Substitutions in a minibinder against ribosomal protein bL21

The target is large ribosomal subunit protein bL21 from Gammaproteobacteria: MYAVFESGGKQHRVVPGETLTLERLDAPIGSDVSFDSVLMVKDQEKDKVSVGTPYLANCKVNARVVSHSRQPKITVIKFKRRKNYLRRKGHRQHTTLVEITSIEQKGK

The starting design is a 92-residue minibinder: DEEMSAEEIMIEIDIMEAMLERIIKVAKKSKKPDAKELERMAKNLQKRLRALKNRVKAAKSDDDLAELNEQLDILQDLFDAIMAFYAKFLKQ

Structure prediction before any mutation:
């Protein structure tokens, strides 16, 4: 079973037990967080797939915050050697590492 | 498996967009119960593909392309799920 959810303007495909790096979440290390912007869930064992319009109303991806870090996502911009080009664009990306604990799918 | 170039990513997006446009046209003409849901699924994926397409056009490095390849792979999963729904829809 896997789910696809949206966070930080990106899609994330996850299974329970997986660690995932997201845009910074405002939550303490060790706390539980839930994502309800679930785009799809696929149960490969039952050959069942659900697709949202855009989100599945009865689905959540549960996770636990592992750590926060500051990491530039922009390894690319170093190909530009113009000294004055990037002064206003040099902000570091703030990220949160989470562990996916479960995928909830509540039927009606 | 292999990382696609920006041009290859654009081709894959164009293929998916063309099929989604056809699905939308079929859904709009249909009175079947799932027609509205199918239309919404296809339109929502079209929006995500257009956003990805714009990011591909703006990409400047190999690291950008790696992320865009991952996003394409995930959107292909959504596309495959919609195609499965569409196949069942046609048999109704």
């Amino acid at each position: 079973m896997y789910a696809v959810f949206e966070s930080g303007g990106k899609q994330h495909r996850v299974v329970p037990g997986e660690t995932l790096t997201l845009e910074r979440l405002d939550a303490p290390i060790g706390s539980d967080v839930s994502f309800d912007s679930v785009l799809m869930v696929k149960d490969q064992e039952k050959d069942k797939v659900s697709v949202g319009t855009p989100y599945l109303a009865n689905c959540k991806v549960n996770a636990r915050v592992v750590s926060h870090s500051r990491q530039p996502k922009i390894t690319v911009i170093k190909f530009k050697r113009r000294k004055n080009y990037l002064r206003r664009k040099g902000h570091r990306q703030h990220t949160t590492l989470v562990e996916i604990t479960s995928i909830e799918q509540k039927g009606k | 498996d292999e990382e696609m170039s920006a041009e290859e990513i654009m081709i894959e997006i164009d293929i998916m967009e063309a099929m989604l446009e056809r699905i939308i046209k079929v859904a709009k003409k249909s009175k079947k119960p799932d027609a509205k849901e199918l239309e919404r699924m296809a339109k929502n994926l079209q929006k995500r593909l257009r956003a990805l397409k714009n990011r591909v056009k703006a990409a400047k490095s190999d690291d950008d392309l790696a992320e865009l390849n991952e996003q394409l792979d995930i959107l292909q999963d959504l596309f495959d799920a919609i195609m499965a729904f569409y196949a069942k829809f046609l048999k109704q």

The site combines target strand residues, including Tyr2, Val4, Glu6, Lys10 to Arg13, Leu39, Met40 and Val51, with a loop carrying Thr53 and Pro54. Helix 2 of the starting binder lies against Val51 and the loop, and its Arg48 pairs with target Glu6. Helix 3 covers the strands with Ile74, Leu75 and Leu78, flanked by acidic residues that pair with target Lys10 and Arg13. All structures and outcomes here are computed, and none comes from an assay. Each mutant is made from, and compared with, the best design so far, called the working design.

With D73E/I74M, predicted binding goes down sharply. Binder Asp73 originally forms a salt bridge with target Arg13, while Ile74 rests against target Val4, Gln11, His12 and Arg13. Both replacements are longer and more flexible, which may spoil a close fit, but the mutant has no reliable modelled position from which to judge.

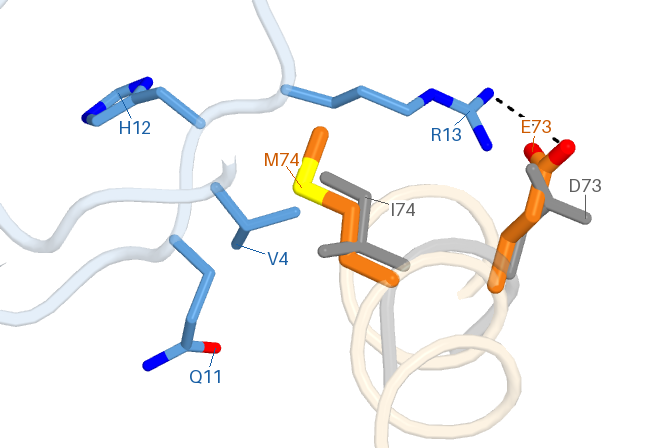
I74M and D73E are shown with old side chains in gray, new ones in orange, and target Val4, Gln11, His12 and Arg13 in blue. Each close-up shows one of several predicted models, with close polar atoms joined by dashes; some don't hold up in repeat predictions, and the text doesn't count them.

Engineered into the working design, D73T/I74L/I82V greatly loosens predicted binding. It removes the charge facing target Arg13, reshapes binder residue 74 and shortens Ile82, which only grazes target Val51. No dependable complex emerges, and the three effects cannot be separated.

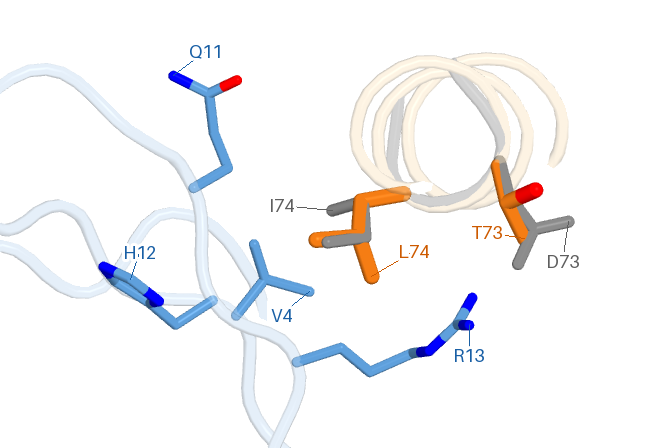
I74L and D73T are laid onto the earlier design's pose, beside target Val4, Gln11, His12 and Arg13.

Set against the working design, D64Y/L75Q is far inferior in predicted binding. Binder Asp64 has no stable partner on the target, whereas Leu75 leans on target Gln11. A polar amide in place of that leucine is the likelier cause, although the mutant's placement is too uncertain to confirm this.

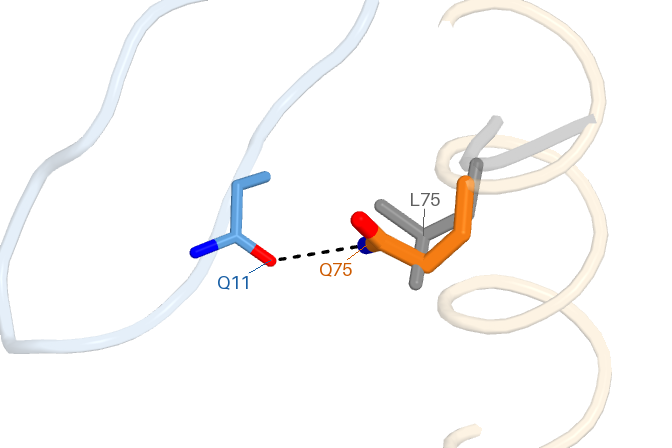
Binder substitution L75Q is shown with target Gln11.

Against the target, K60E/D63E is predicted to perform about on par with the working design. Binder Lys60 and Asp63 only brush target Tyr85 and Thr75, respectively, and neither glutamate holds a contact. These positions appear peripheral, and the starting design stays in place.

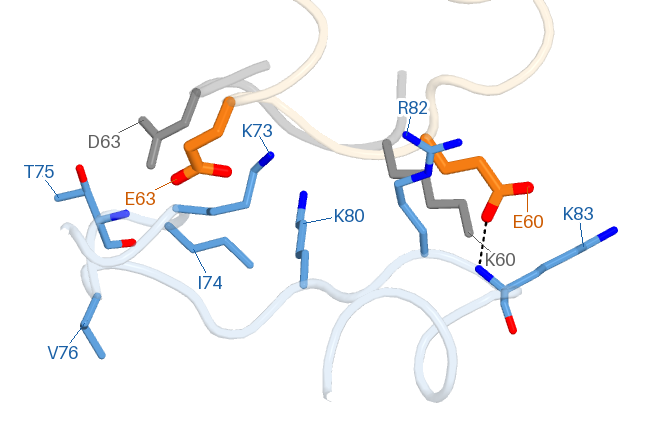
D63E and K60E are shown with target Lys73, Ile74, Thr75, Val76, Lys80, Arg82 and Lys83.

Introducing D73S brings an improvement in predicted binding. The salt bridge to target Arg13 gives way to hydrogen bonding with the same residue, including through the backbone. A small, neutral side chain may let the helix settle closer to the strand, with binder Asp77 already supplying a countercharge for the arginine. This mutant becomes the working design.

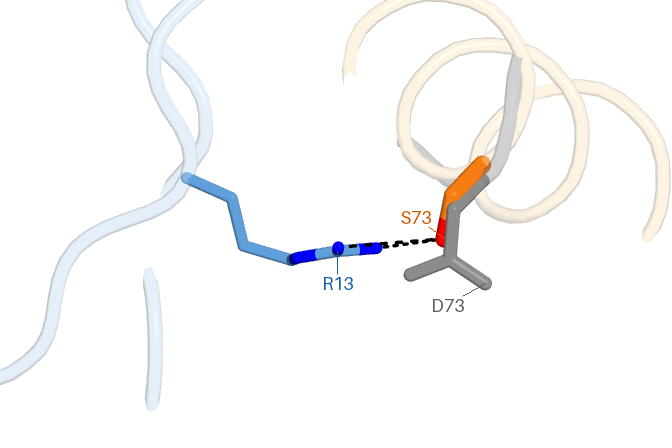
Binder substitution D73S is shown with target Arg13.

With I74V, predicted binding goes down. Valine keeps the contacts with target Val4, Gln11 and Arg13 but no longer reaches His12. New packing of binder Gln71 against target Lys10, and of binder Asp77 against target Arg13, does not make up the difference. The extra carbon of isoleucine seems to help fill this surface.

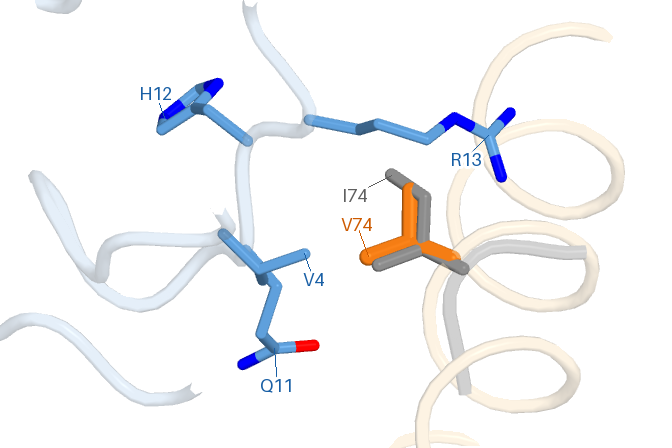
I74V is shown among target Val4, Gln11, His12 and Arg13.

Built into the working design, E37R/E67D/I74L severely weakens modelled binding. It reverses a charge at the fringe near target Thr53, shortens the acid that pairs with target Lys10, and replaces the closely packed binder Ile74. The mutant cannot be placed with confidence. It shares I74L with an earlier poor mutant, which makes that substitution a suspect.

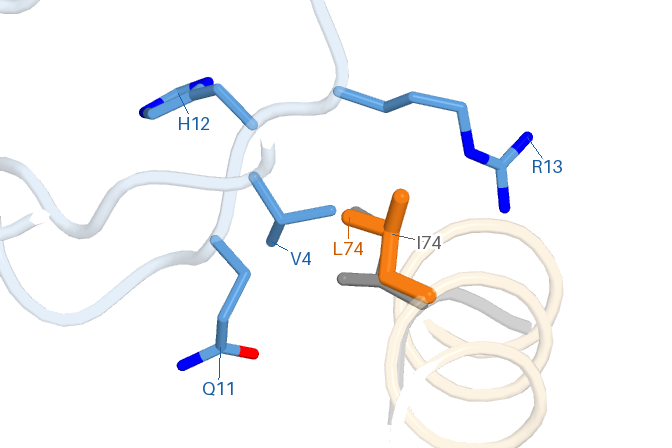
I74L is shown with target Val4, Gln11, His12 and Arg13.

Compared with the working design, K60R/L75M/A81I has far inferior predicted binding. Beforehand, binder Leu75 touches target Gln11, Ala81 fits against target Met40 and Val49, and Lys60 has no lasting contact. Afterwards the binding geometry is unresolved. Isoleucine may crowd the space that alanine occupies, though the change at 75 could also be responsible.

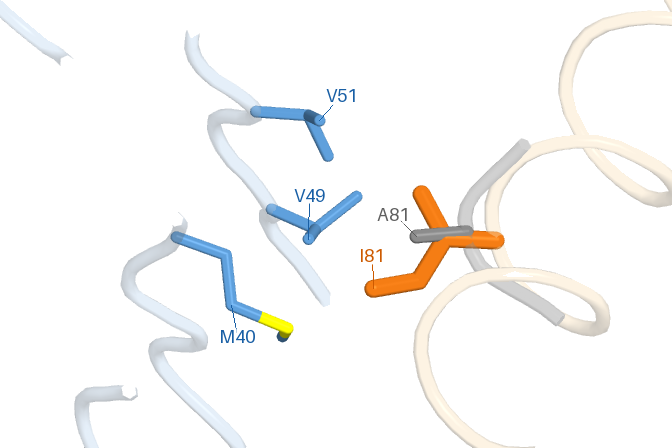
A81I is shown with target Met40, Val49 and Val51.

R40E/L78S is expected to perform much worse against the target than the working design. Binder Arg40 lies against target Thr53, and Leu78 covers the hydrophobic patch of target Val4, Leu39 and Met40. Serine is probably too small and polar for that patch, but the mutant yields no trustworthy complex, and the charge reversal may contribute.

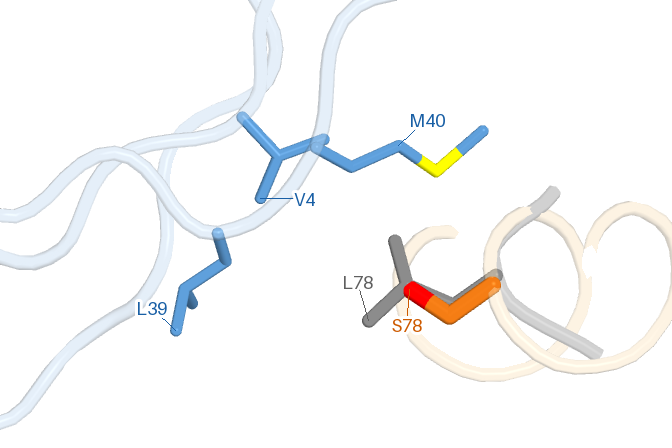
L78S is shown with target Val4, Leu39 and Met40.

Introducing A27L/R40I/M41Q gives better predicted binding. Binder Gln41 keeps methionine's packing against target Val51 and Thr53 and adds a hydrogen bond to the Val51 backbone. Binder Ile40 touches target Thr53 as arginine did, and position 27 stays off the interface. Elsewhere, binder Phe85 gains contact with target Val51, while Leu78 loses target Leu39. The new hydrogen bond is a plausible reason for the gain, though it is not tested alone. All three substitutions are carried forward.

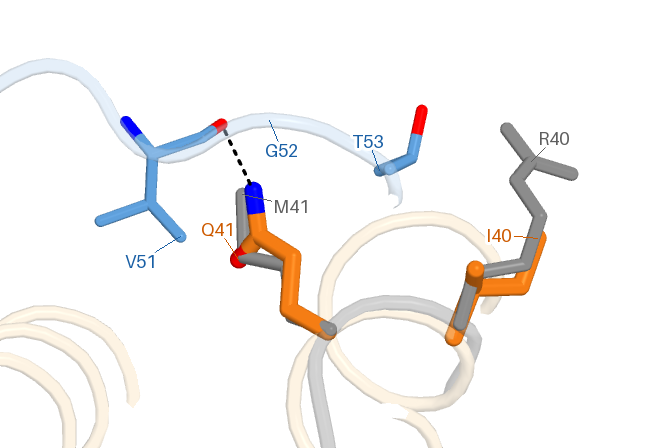
M41Q and R40I are shown with target Val51, Gly52 and Thr53.

With E3L/L78I, predicted binding goes up. Binder residue 78 stays on target Met40 and trades Val4 for Leu39, while residue 3 has no regular contact in either form. Branching nearer the backbone may suit the hydrophobic patch, although an indirect effect of E3L cannot be excluded. Both enter the working design.

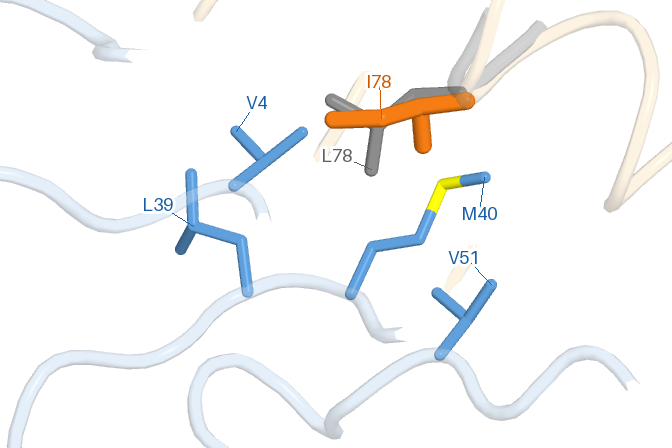
L78I is shown with target Val4, Leu39, Met40 and Val51.

Engineered into this design, Q41S/E70W/D77W greatly loosens computed binding. It removes the glutamine that bonds to the backbone of target Val51 and the aspartate that engages target Tyr2 and Arg13. Binder Glu70, lightly in touch with that arginine, also becomes a bulky ring. Lost polar bonds and crowding are both plausible causes, as no clear bound arrangement is found.

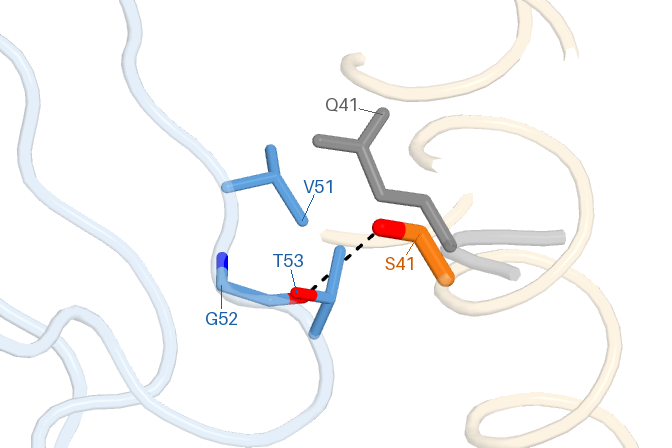
Q41S is shown with target Val51, Gly52 and Thr53.

Set against the working design, D64N/Q71E/I78L is inferior in predicted binding. Binder Gln71 hydrogen-bonds to the backbone of target Gln11, whereas glutamate, lacking the amide donor, merely skims target Lys10. The restored Leu78 keeps target Met40 but not Leu39, and residue 64 remains uninvolved. Binder Glu67 also loses its packing with target Lys10, while Arg48 gains some with target Gln11. The change at 71, at 78 or at both could explain the decline.

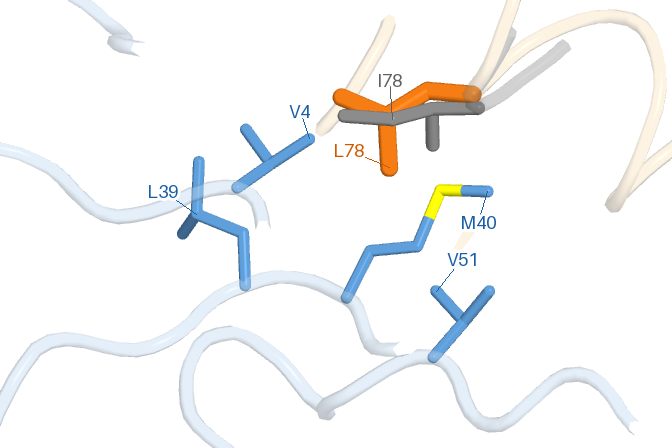
I78L is shown with target Val4, Leu39, Met40 and Val51.

Against the target, I74L alone is predicted to perform far worse than the working design. Isoleucine's contacts with target Val4, Gln11, His12 and Arg13 give way to a complex too uncertain to interpret. The two residues match in size and differ in branching, so shape appears decisive here. This substitution may also have been enough to undermine the earlier mutants that contain it.

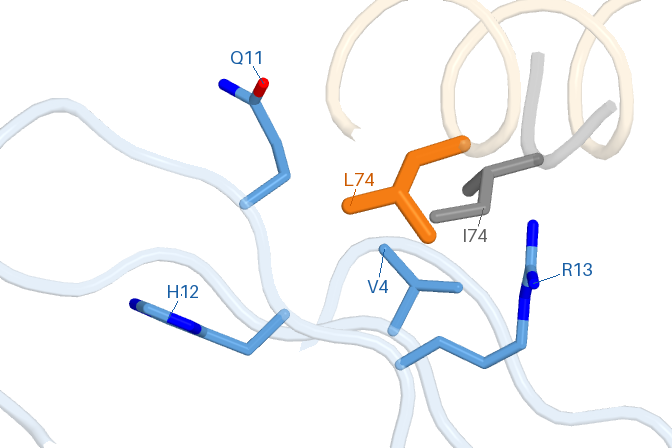
I74L is drawn beside target Val4, Gln11, His12 and Arg13.

Introducing L75T/F85W produces a steep decline in predicted binding. Binder Leu75 contacts target Gln11, and Phe85 lies across target Val49 and Val51, but the mutant has no well-defined placement. Tryptophan may be too large for the valine pair, or threonine too short to replace leucine. Glutamine, methionine and threonine at 75 all accompany large losses, though always alongside other changes.

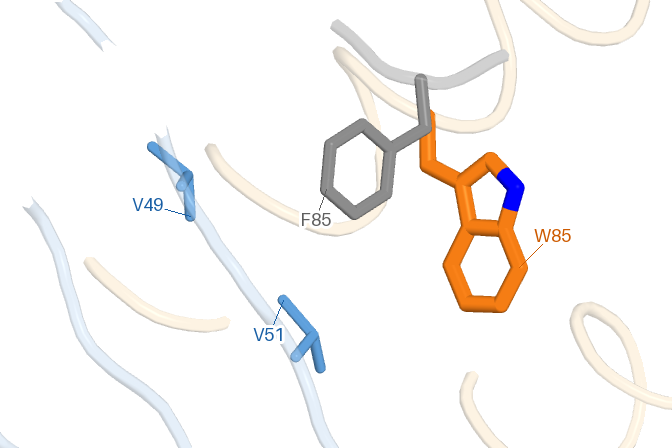
F85W is shown with target Val49 and Val51.

With N44I/A81N, predicted binding falls a long way. Binder residue 44 keeps target Pro54 and adds Thr53, while residue 81 keeps target Met40, adds Val49 and hydrogen-bonds to Lys42. Binder Gln71 and Asp77 gain packing too. However, Ser73 loses its backbone hydrogen bond with target Arg13, and Ile78 loses target Leu39. A larger residue at 81 might displace helix 3, in keeping with the A81I mutant, but the contacts do not explain so large a drop.

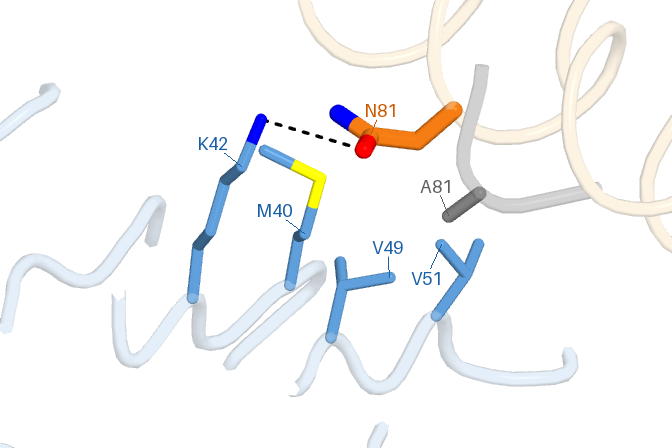
A81N is shown with target Met40, Lys42, Val49 and Val51.

Added to the working design, E21Q/K60R/A84G tightens predicted binding. None of these binder positions holds a consistent contact with the target before or after, so the contacts offer no explanation and any effect is presumably indirect. All three substitutions are kept.

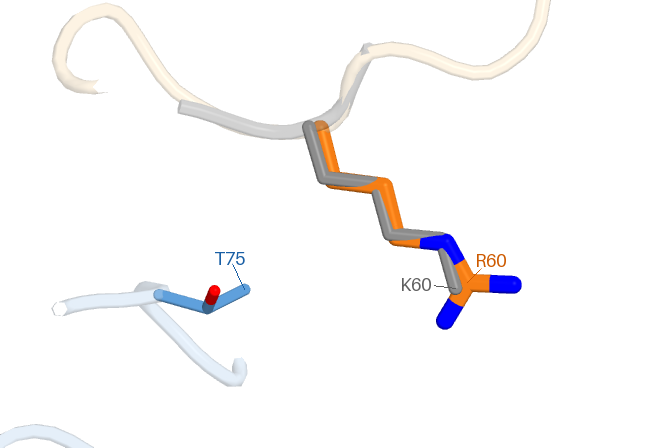
K60R is shown with target Thr75, with the old binder laid onto the new pose.

Compared with the updated working design, Q71H/I74E is far inferior in predicted binding. It replaces the glutamine bonded to the backbone of target Gln11 and puts a carboxylate where isoleucine meets target Val4, Gln11, His12 and Arg13. Burying a charge there is probably costly despite the nearby arginine, although no reliable structure is available to show it.

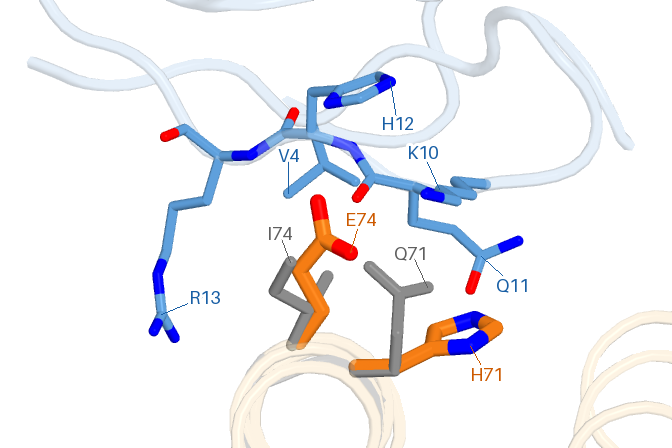
I74E and Q71H are laid onto the earlier design's pose, with target Val4, Lys10, Gln11, His12 and Arg13.

The best design overall carries E3L/E21Q/A27L/R40I/M41Q/K60R/D73S/L78I/A84G. It is predicted to bind far better than the starting design, and its interface is modelled with confidence.

Its sequence is: DELMSAEEIMIEIDIMEAMLQRIIKVLKKSKKPDAKELEIQAKNLQKRLRALKNRVKAARSDDDLAELNEQLSILQDIFDAIMGFYAKFLKQ

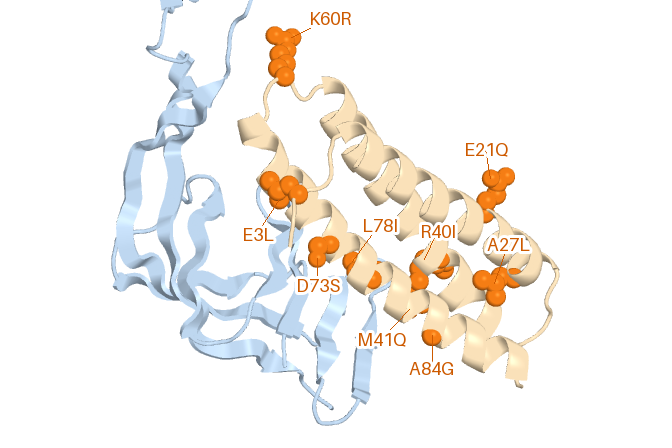
The final complex is shown with the target in pale blue, the binder in pale orange and side chains that differ from the start as orange spheres.

For this target, the predictions favor a closely fitted hydrophobic face on binder helix 3. The clearest preference is for isoleucine at 74, against target Val4 and Gln11 to Arg13, where valine is worse and leucine far worse. On the less direct evidence of combined substitutions, they also favor Leu75 against target Gln11, Ile78 against target Met40, a small Ala81 beside target Met40 and Val49, and Phe85 over target Val49 and Val51.

Around that face, the favored design uses neutral hydrogen-bonding side chains: serine in preference to aspartate at 73, facing target Arg13, and glutamines at 41 and 71 for the backbone of target Val51 and Gln11. Binder Ile40 and Asn44 cover the target loop. Salt bridges join binder Arg48 to target Glu6, binder Glu67 to target Lys10, and binder Glu70 and Asp77 to target Arg13, although binder Arg55 sits near the like charge of target Lys10. The predictions argue most firmly against reshaping position 74 and, more tentatively, against replacing Leu75, placing an acid at 71 or a small polar residue at 78, or adding bulk at 70, 77, 81 or 85.